Designing a minibinder against MraZ

The target is the transcriptional regulator MraZ from Actinomycetota, or possibly one domain of it: MFLGEFQHSLDAKGRIILPSKIRSELESGLVITRAPDGCLWVMARADFYAWADRLRERARMGDPRWRDVLRFIFSGAHEDRPDRQGRISVPEHLREHAGLEREVTIAGADDRIEVWKRERWEERRAAAAARMGEDLGDLGF

The starting binder has 77 residues: SADDVSDEDVARAIARLRRLRELGFESEIDEQFDDEDIELISAYERGELTPDERFDIKIRAPNILEFAARMEERARQ

Backbone model:
């Protein structure tokens, strides 16, 4: 389970040093891939493969859109393991997908972390906060 | 993030690492830091960092400080 928000940076080679608080859950291996909302997802390798198996079952039901989802996720996927410094590489095509520059935000999202361009995260967080009262009211809070 | 790391933090990190070398912790340093890290630290010590490398050394400084603290504790025991 991943919690919290961390302001971080890419180095000149497109690598991120993972926050020390989340390294232990990812040190045995991880997958980084593109997310549809314009960030990157990072998941422990085992969790990624379990999640992918569930998608594969849905694709077996014949809807071609599930094959497109699998293709989108797998063709963007990069396996890595943090080095001794907790560094992971973010491939150029993933940096392009998320529009990453030097400054990034790492956000915990329960079963994964998300890597965002800092400005885009701030915009999304502000928009989400503005809507939260209405959304919780609709859900009966 | 690199924005939260001062020039003084970097200087302190590098100075502590240098002292650990003098105390005989070279093997531990070589296990912890790869050739790229060592070259970046050496370029800092020579005053030869590019602007990108000045940013990159700041990214590494917190890990260097954590490592130094561990080794200094070990040296006291």
């Amino acid at each position: 389970m991943f919690l919290g928000e961390f302001q971080h940076s890419l180095d000149a080679k497109g690598r991120i040093i993972l926050p020390s608080k989340i390294r232990s859950e990812l040190e045995s291996g991880l997958v980084i891939t593109r997310a549809p909302d314009g960030c990157l997802w990072v998941m422990a390798r085992a969790d990624f493969y379990a999640w992918a198996d569930r998608l594969r079952e849905r694709a077996r039901m014949g809807d071609p859109r599930w094959r497109d989802v699998l293709r989108f996720i797998f063709s963007g996927a990069h396996e890595d393991r943090p080095d001794r410094q907790g560094r992971i590489s973010v491939p150029e095509h993933l940096r392009e997908h998320a529009g990453l520059e030097r400054e990034v935000t790492i956000a915990g999202a329960d079963d994964r972390i998300e890597v965002w361009k800092r400005e885009r995260w701030e915009e999304r967080r502000a928009a989400a906060a503005a809507r939260m009262g209405e959304d919780l009211g609709d859900l009966g809070f | 993030s690199a924005d939260d790391v001062s020039d003084e933090d970097v200087a302190r990190a590098i100075a502590r690492l240098r002292r650990l070398r003098e105390l005989g912790f070279e093997s531990e340093i070589d296990e912890q830091f790869d050739d790229e890290d060592i070259e970046l630290i050496s370029a800092y010590e020579r005053g030869e960092l590019t602007p990108d490398e000045r940013f990159d050394i700041k990214i590494r400084a917190p890990n260097i400080l954590e490592f130094a603290a561990r080794m200094e504790e070990r040296a006291r025991q």

The site on the target spans strand and loop residues from Q7 to I17, a patch from D83 to R87, and R23, R102, E103 and R118. It is rich in charge, mostly positive. The binder meets it with its N-terminus, the region joining helices 2 and 3, and one face of helix 4. All structures and binding effects here are inferred by computation, not observed in experiments. Each mutant is made from, and compared with, the best design so far.

1. Is the binder weaker or stronger with D56S+I59V+N63T? Much weaker, by prediction, so the starting design stays. Originally, the binder's D56 hydrogen-bonds to the backbone of target A12, its I59 rests against target S9, D11 and I17, and its N63 hydrogen-bonds to target R23 and Q85. The mutant cannot be placed reliably on the target. Shortening these helix 4 side chains together may remove too much support, but none can be singled out.

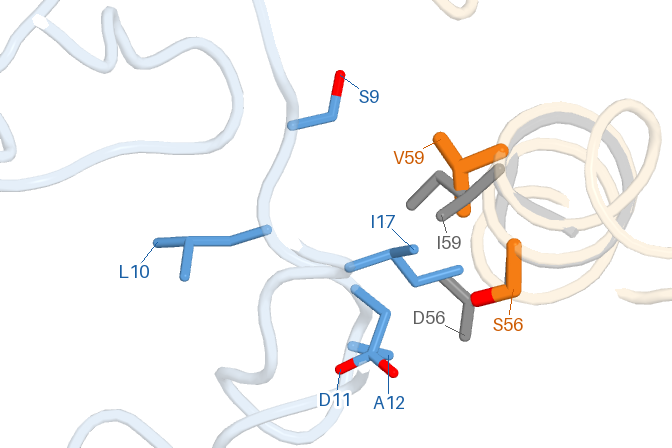
Binder I59V and D56S, overlaid on the earlier pose near target S9, D11, A12 and I17, with old side chains gray, new ones orange and target residues blue. Each close-up shows one of several predicted models, with close polar atoms joined by dashes; the text goes by what most predictions agree on, which may be fewer bonds.

2. Does D34E leave the binder's affinity intact? No, predicted affinity actually increases, and this becomes the best design so far. In the binder's loop, aspartate forms a salt bridge with target R87. Glutamate instead pairs with target R84, hydrogen-bonds to its backbone and lies against both it and D83. The backbones of binder D30 and F33 also engage R84. The extra methylene probably supplies the reach, despite the negative D83 nearby.

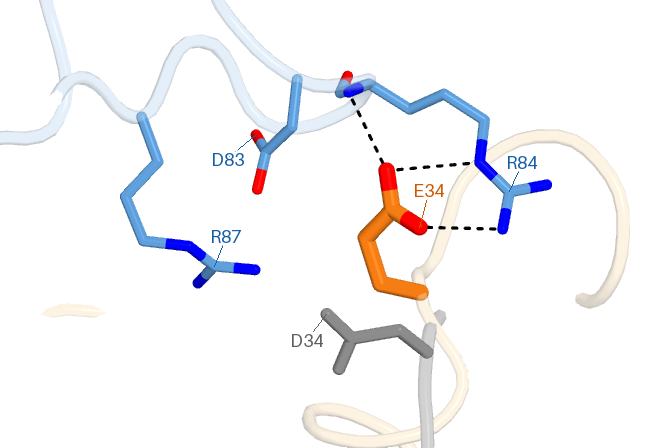
Binder D34E with target D83, R84 and R87.

3. What is the binding verdict on D3E+D37S+E66H? Unfavorable: predicted binding is far weaker, and the mutant is dropped. Beforehand, the binder's D3 and D37 form salt bridges with target R118 and R87, respectively, and its E66 hydrogen-bonds to target S20. No dependable pose emerges afterward. Removing acids opposite a positive surface is a plausible cause, though the substitutions are not separated.

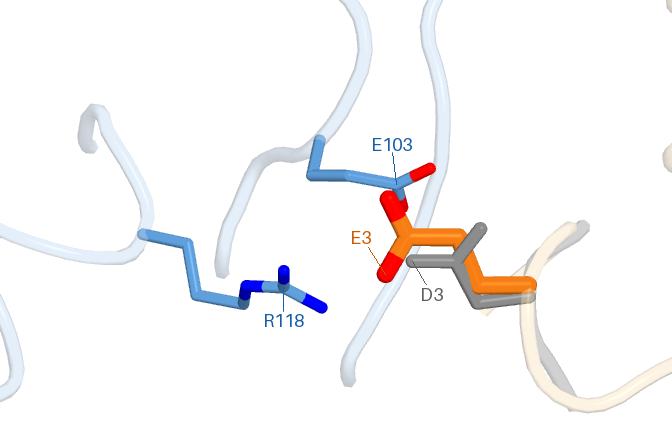
Binder D3E, overlaid on the earlier pose, with target E103 and R118.

4. How is E31A+F33L+E36H expected to compare with the best design so far? Binding is likely severely impaired, so nothing carries forward. The binder's E31 and F33 hold target R84 through their backbones, F33 leans on target Q85, and E36 in helix 3 forms salt bridges with target K13, R15 and R87. The mutant's placement is uncertain. Mostly neutral histidine is a poor stand-in for that acid, but the other substitutions may matter too.

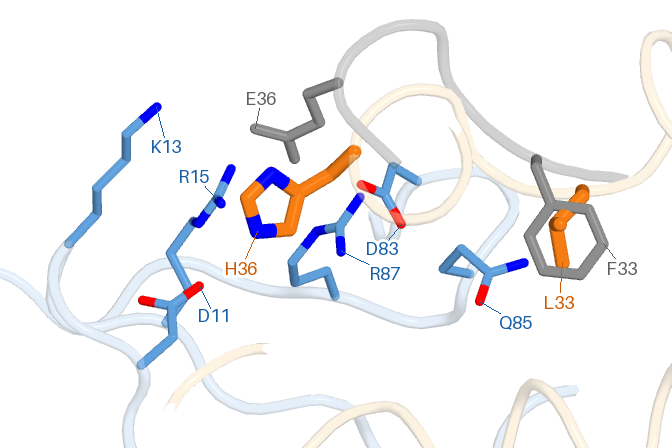
Binder E36H and F33L, overlaid on the earlier pose, with target K13, R15, Q85 and R87.

5. Does D3E+F55Y+R60Y make the binder weaker or stronger? Stronger, in the prediction, and all three substitutions are kept. Binder position 3 retains its salt bridge with target R118. On helix 4, Y55 preserves phenylalanine's contacts with target S9 and R102 and adds hydrogen bonds to S9 and E103. The binder's R60 sits near the similarly charged target R15 and R87, whereas its replacement, Y60, hydrogen-bonds to target D11 and rests against D11, I17 and R87. Less repulsion and added hydroxyl groups could both help, so the credit is shared.

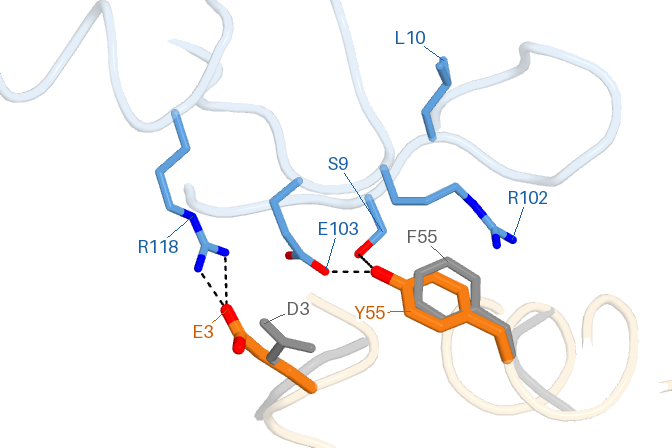
Binder F55Y and D3E with target S9, R102, E103 and R118.

6. Does affinity survive Q32R? Yes, predicted affinity is essentially intact, and Q32 stays. This residue on the binder's helix 2 bonds to target Q85 through its backbone. Arginine keeps that link and adds hydrogen bonds to Q85 and the backbone of target R84. Their benefit may be offset by bringing positive charge to an already positive patch.

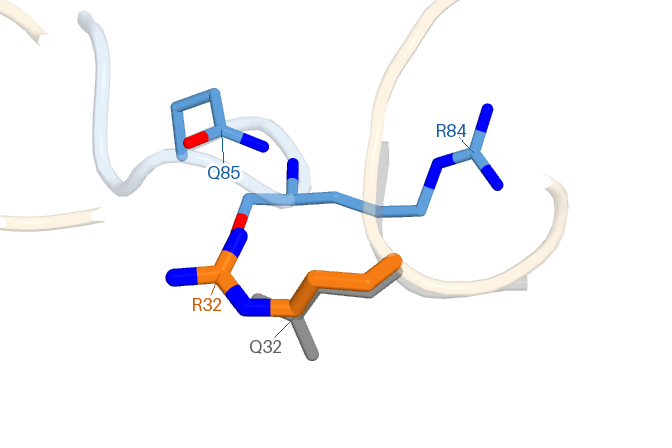
Binder Q32R with target R84 and Q85.

7. What is the verdict on E3R+D30K+D52N? Indifferent: no real change in binding is predicted, and the mutant is not adopted. Binder R3 gives up the salt bridge with target R118 and lies against target E103. Binder K30 loses its backbone bond to target R84, while N52 turns a salt bridge with target R102 into a hydrogen bond. These acids appear dispensable here, although gains and losses could be canceling.

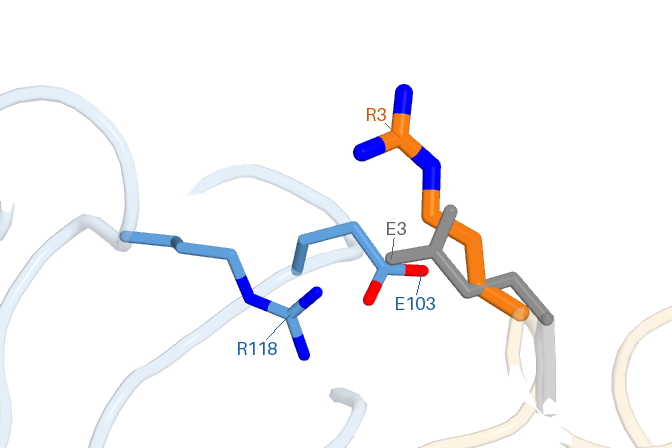
Binder E3R with target E103 and R118.

8. What binding outcome is expected from E36D? It is likely comparable to the best design so far, which keeps E36. The binder's shorter aspartate forms the same salt bridges as glutamate with target K13 and R15. Negative charge seems to matter more than exact reach here.

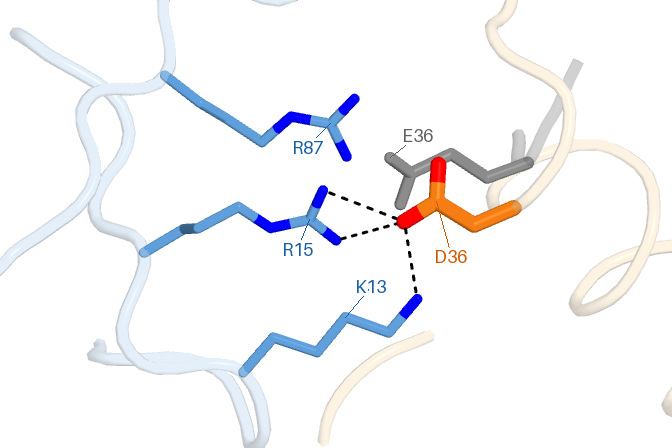
Binder E36D with target K13, R15 and R87.

9. Weaker or stronger with D30V+Y55Q+D56N? Far weaker, as modelled, and the mutant is set aside. Binder V30 only grazes target R84. Binder Q55 still touches target R102 but loses tyrosine's bonds to S9 and E103. Binder N56 keeps the bond to target A12 but loses contact with D11 and the salt bridge with R102. The binder's N-terminus also loosens from target H8 and S9. The losses are too scattered to assign to one substitution.

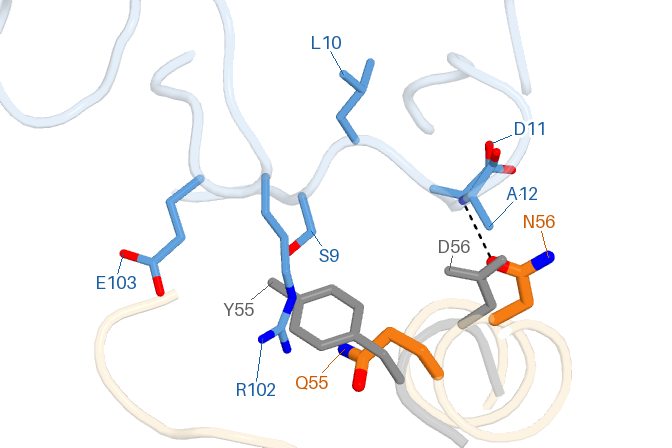
Binder Y55Q and D56N with target S9, D11, A12, R102 and E103.

10. Does Y55R leave affinity intact? Yes, computed affinity is about the same, and Y55 remains. The binder's arginine lies against target R102 despite their shared charge. The tyrosine's hydrogen bonds disappear, as do the N-terminal contacts with target Q7, H8 and S9, while binder E34 settles against target D83 and R84. This suggests that the tyrosine's bonds are not essential.

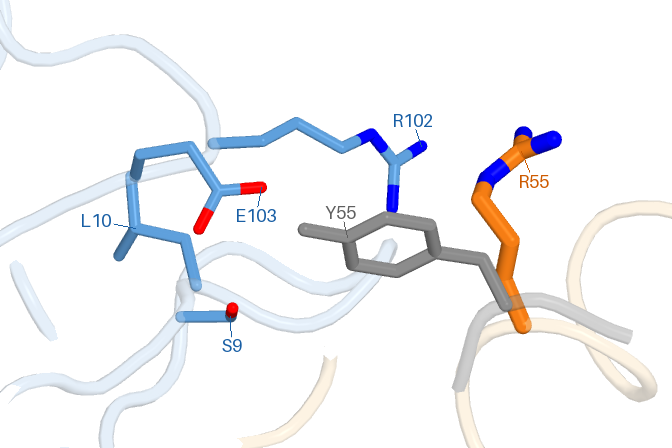
Binder Y55R with target S9, L10, R102 and E103.

11. What is the binding verdict on D56E? Unfavorable: weaker binding is predicted, so D56 stays. The binder's glutamate keeps the bond to target A12 and stays near the negative D11, but loses the salt bridge with R102. Binder D52 and Y55 also lose contact with target A12 and S9, respectively. Since the charge is unchanged, the extra length probably disturbs how helix 4 sits.

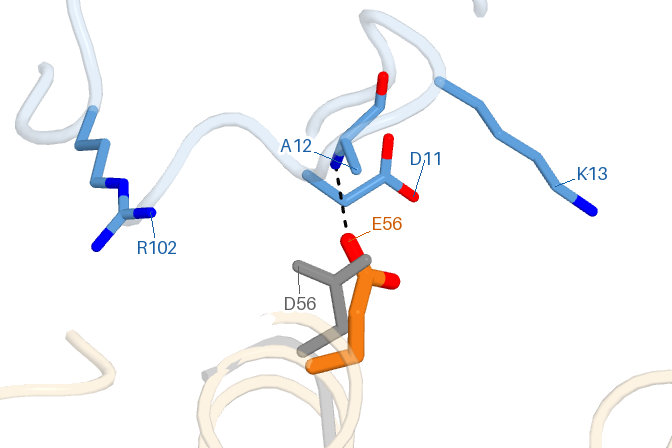
Binder D56E with target D11, A12, K13 and R102.

12. How should D56Y compare with the best design so far? Binding is likely greatly impaired, and the mutant is discarded. The binder's tyrosine touches target D11 and A12 and retains the bond to A12, but cannot form a salt bridge with R102. Binder D52 again leaves target A12, and the N-terminus loses target H8 and S9. Together with D56E, this suggests little room for a larger side chain.

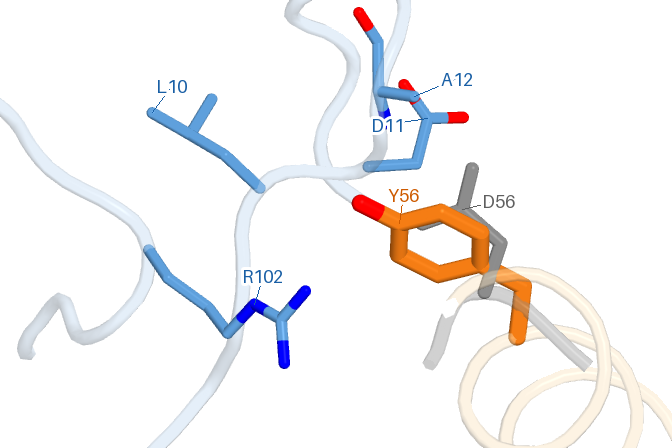
Binder D56Y with target L10, D11, A12 and R102.

13. Is the binder weaker or stronger with I59V? Stronger, by prediction, making this the best design so far. The binder's valine stays against target S9 and D11 but no longer reaches I17. Binder F33 and E34 gain contacts around target R84, while D52 loses its salt bridge with target R102 and Y55 leaves target S9. The smaller side chain may let the binder settle differently, though the contacts do not clearly explain the gain. The result also suggests that valine alone does not account for the first mutant's decline.

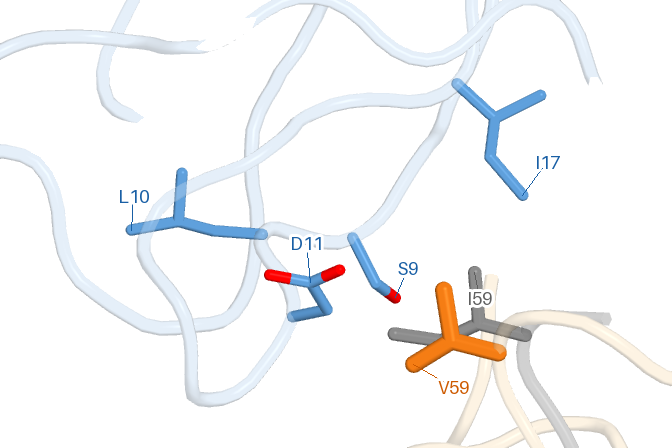
Binder I59V with target S9, L10, D11 and I17.

14. Does E34D preserve affinity? No, predicted affinity drops, and E34 is retained. The binder's aspartate returns to target R87, abandoning glutamate's salt bridge and backbone bond with R84. Binder F33 loses its own link to R84. This mirrors the second mutant and supports the inference that this position needs glutamate's reach.

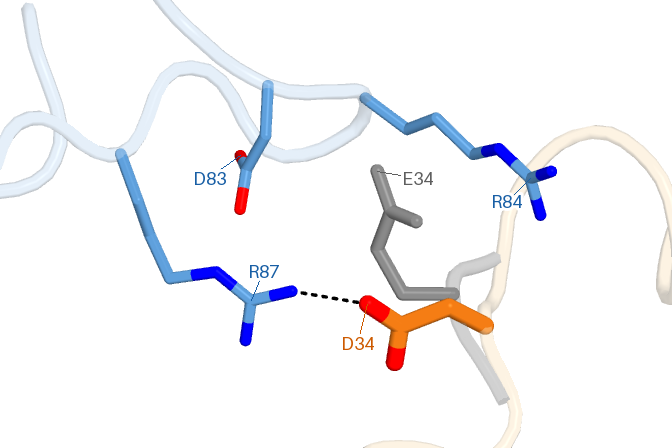
Binder E34D with target D83, R84 and R87.

15. What is the verdict on N63R? Unfavorable: modelled binding is weaker, so N63 stays. On the binder's helix 4, asparagine hydrogen-bonds to target R23 and to both the side chain and backbone of Q85. Arginine keeps only the backbone bond, touches target I17 and brings positive charge close to R23. A neutral amide, able to accept as well as donate hydrogen bonds, seems better suited.

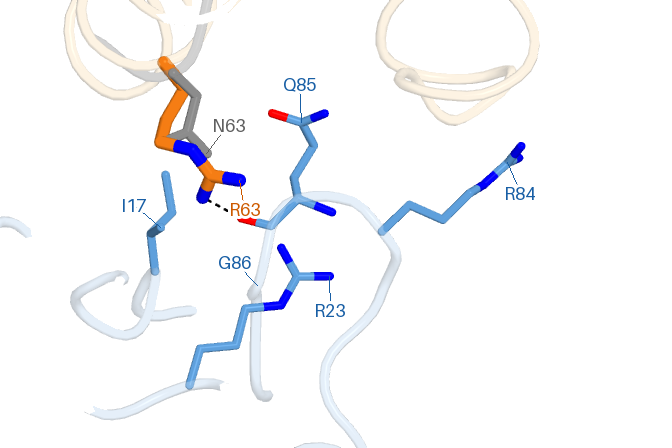
Binder N63R with target I17, R23, R84 and Q85.

16. What outcome is expected from E31L+D35K+E36L? Binding is likely much impaired, and none of these is kept. Binder L31 retains its backbone bond to target R84, and K35 makes no lasting contact where aspartate only brushes R84. Binder L36 touches target K13 but forfeits the salt bridges with K13 and R15, while F33 and E34 lose bonds to target R84. The acid at 36 is a natural suspect, but the whole segment also becomes less negative.

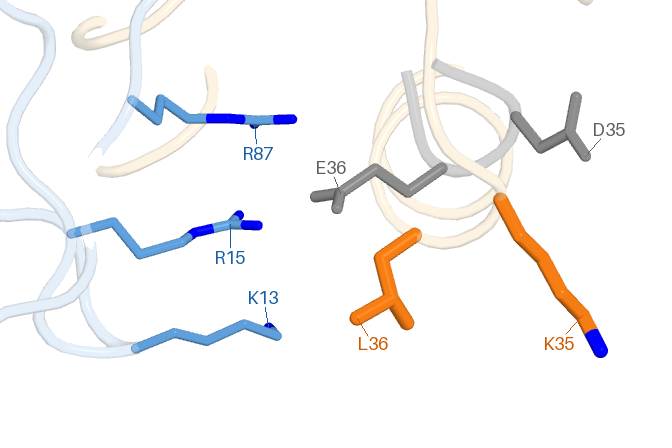
Binder E36L and D35K with target K13, R15 and R87.

17. Weaker or stronger with Q32E+E36D+Y55R? Much weaker, in the prediction, so the best design so far stands. Binder E32 keeps its backbone bond to target Q85, and D36 keeps its salt bridges with target K13 and R15. Binder R55 loses tyrosine's contacts with target L10 and D11 and lies beside the positive R102, while the N-terminus loosens. E36D and Y55R are each tolerated alone before I59V is added, so the cause could be Q32E, the combination or the changed background. The contacts do not settle it.

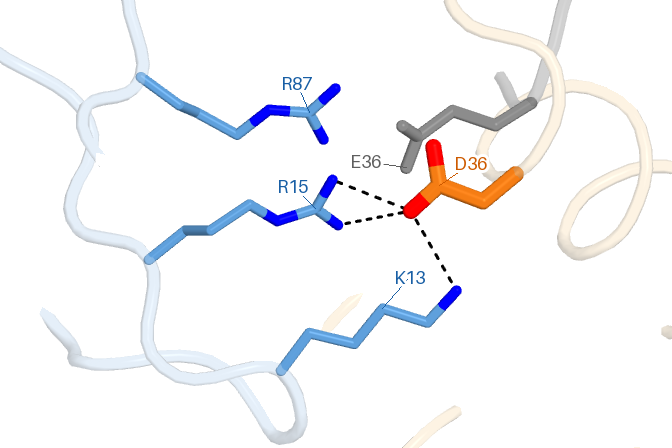
Binder E36D with target K13, R15 and R87.

The best design overall is the thirteenth mutant, which carries D3E+D34E+F55Y+I59V+R60Y. It has a confidently modelled interface and is predicted to bind far better than the starting design: SAEDVSDEDVARAIARLRRLRELGFESEIDEQFEDEDIELISAYERGELTPDERYDIKVYAPNILEFAARMEERARQ

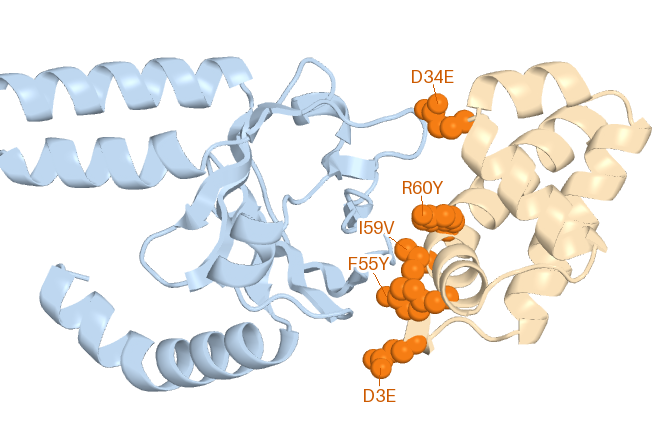
The final complex, with the target pale blue, the binder pale orange and the side chains that differ from the start as orange spheres.

What does this target want from a binder? The predictions favor acids facing its positive residues. The clearest case is glutamate at binder position 34, long enough to reach target R84, with the neighboring backbone holding R84 and Q85. They also favor an acid of either length at binder position 36, opposite target K13 and R15, and keeping D37 opposite target R87, although those charges are only ever removed alongside other substitutions.

On the binder's helix 4, the predictions favor a compact aspartate at 56 beside target D11 and A12, valine at 59 against target S9 and D11, and asparagine at 63 between target R23 and Q85. Tyrosines at 55 and 60 arrive together, and Y60 supplies both a ring and a hydroxyl to the target's D11, R15, I17 and R87 surface. Binder positions 3, 30, 32, 52 and 55 tolerate change in some combinations.

The predictions argue against shortening binder residue 34, enlarging residue 56, placing arginine at 63 or stripping acids from around the start of helix 3. They also caution against assuming that substitutions tolerated separately remain harmless together.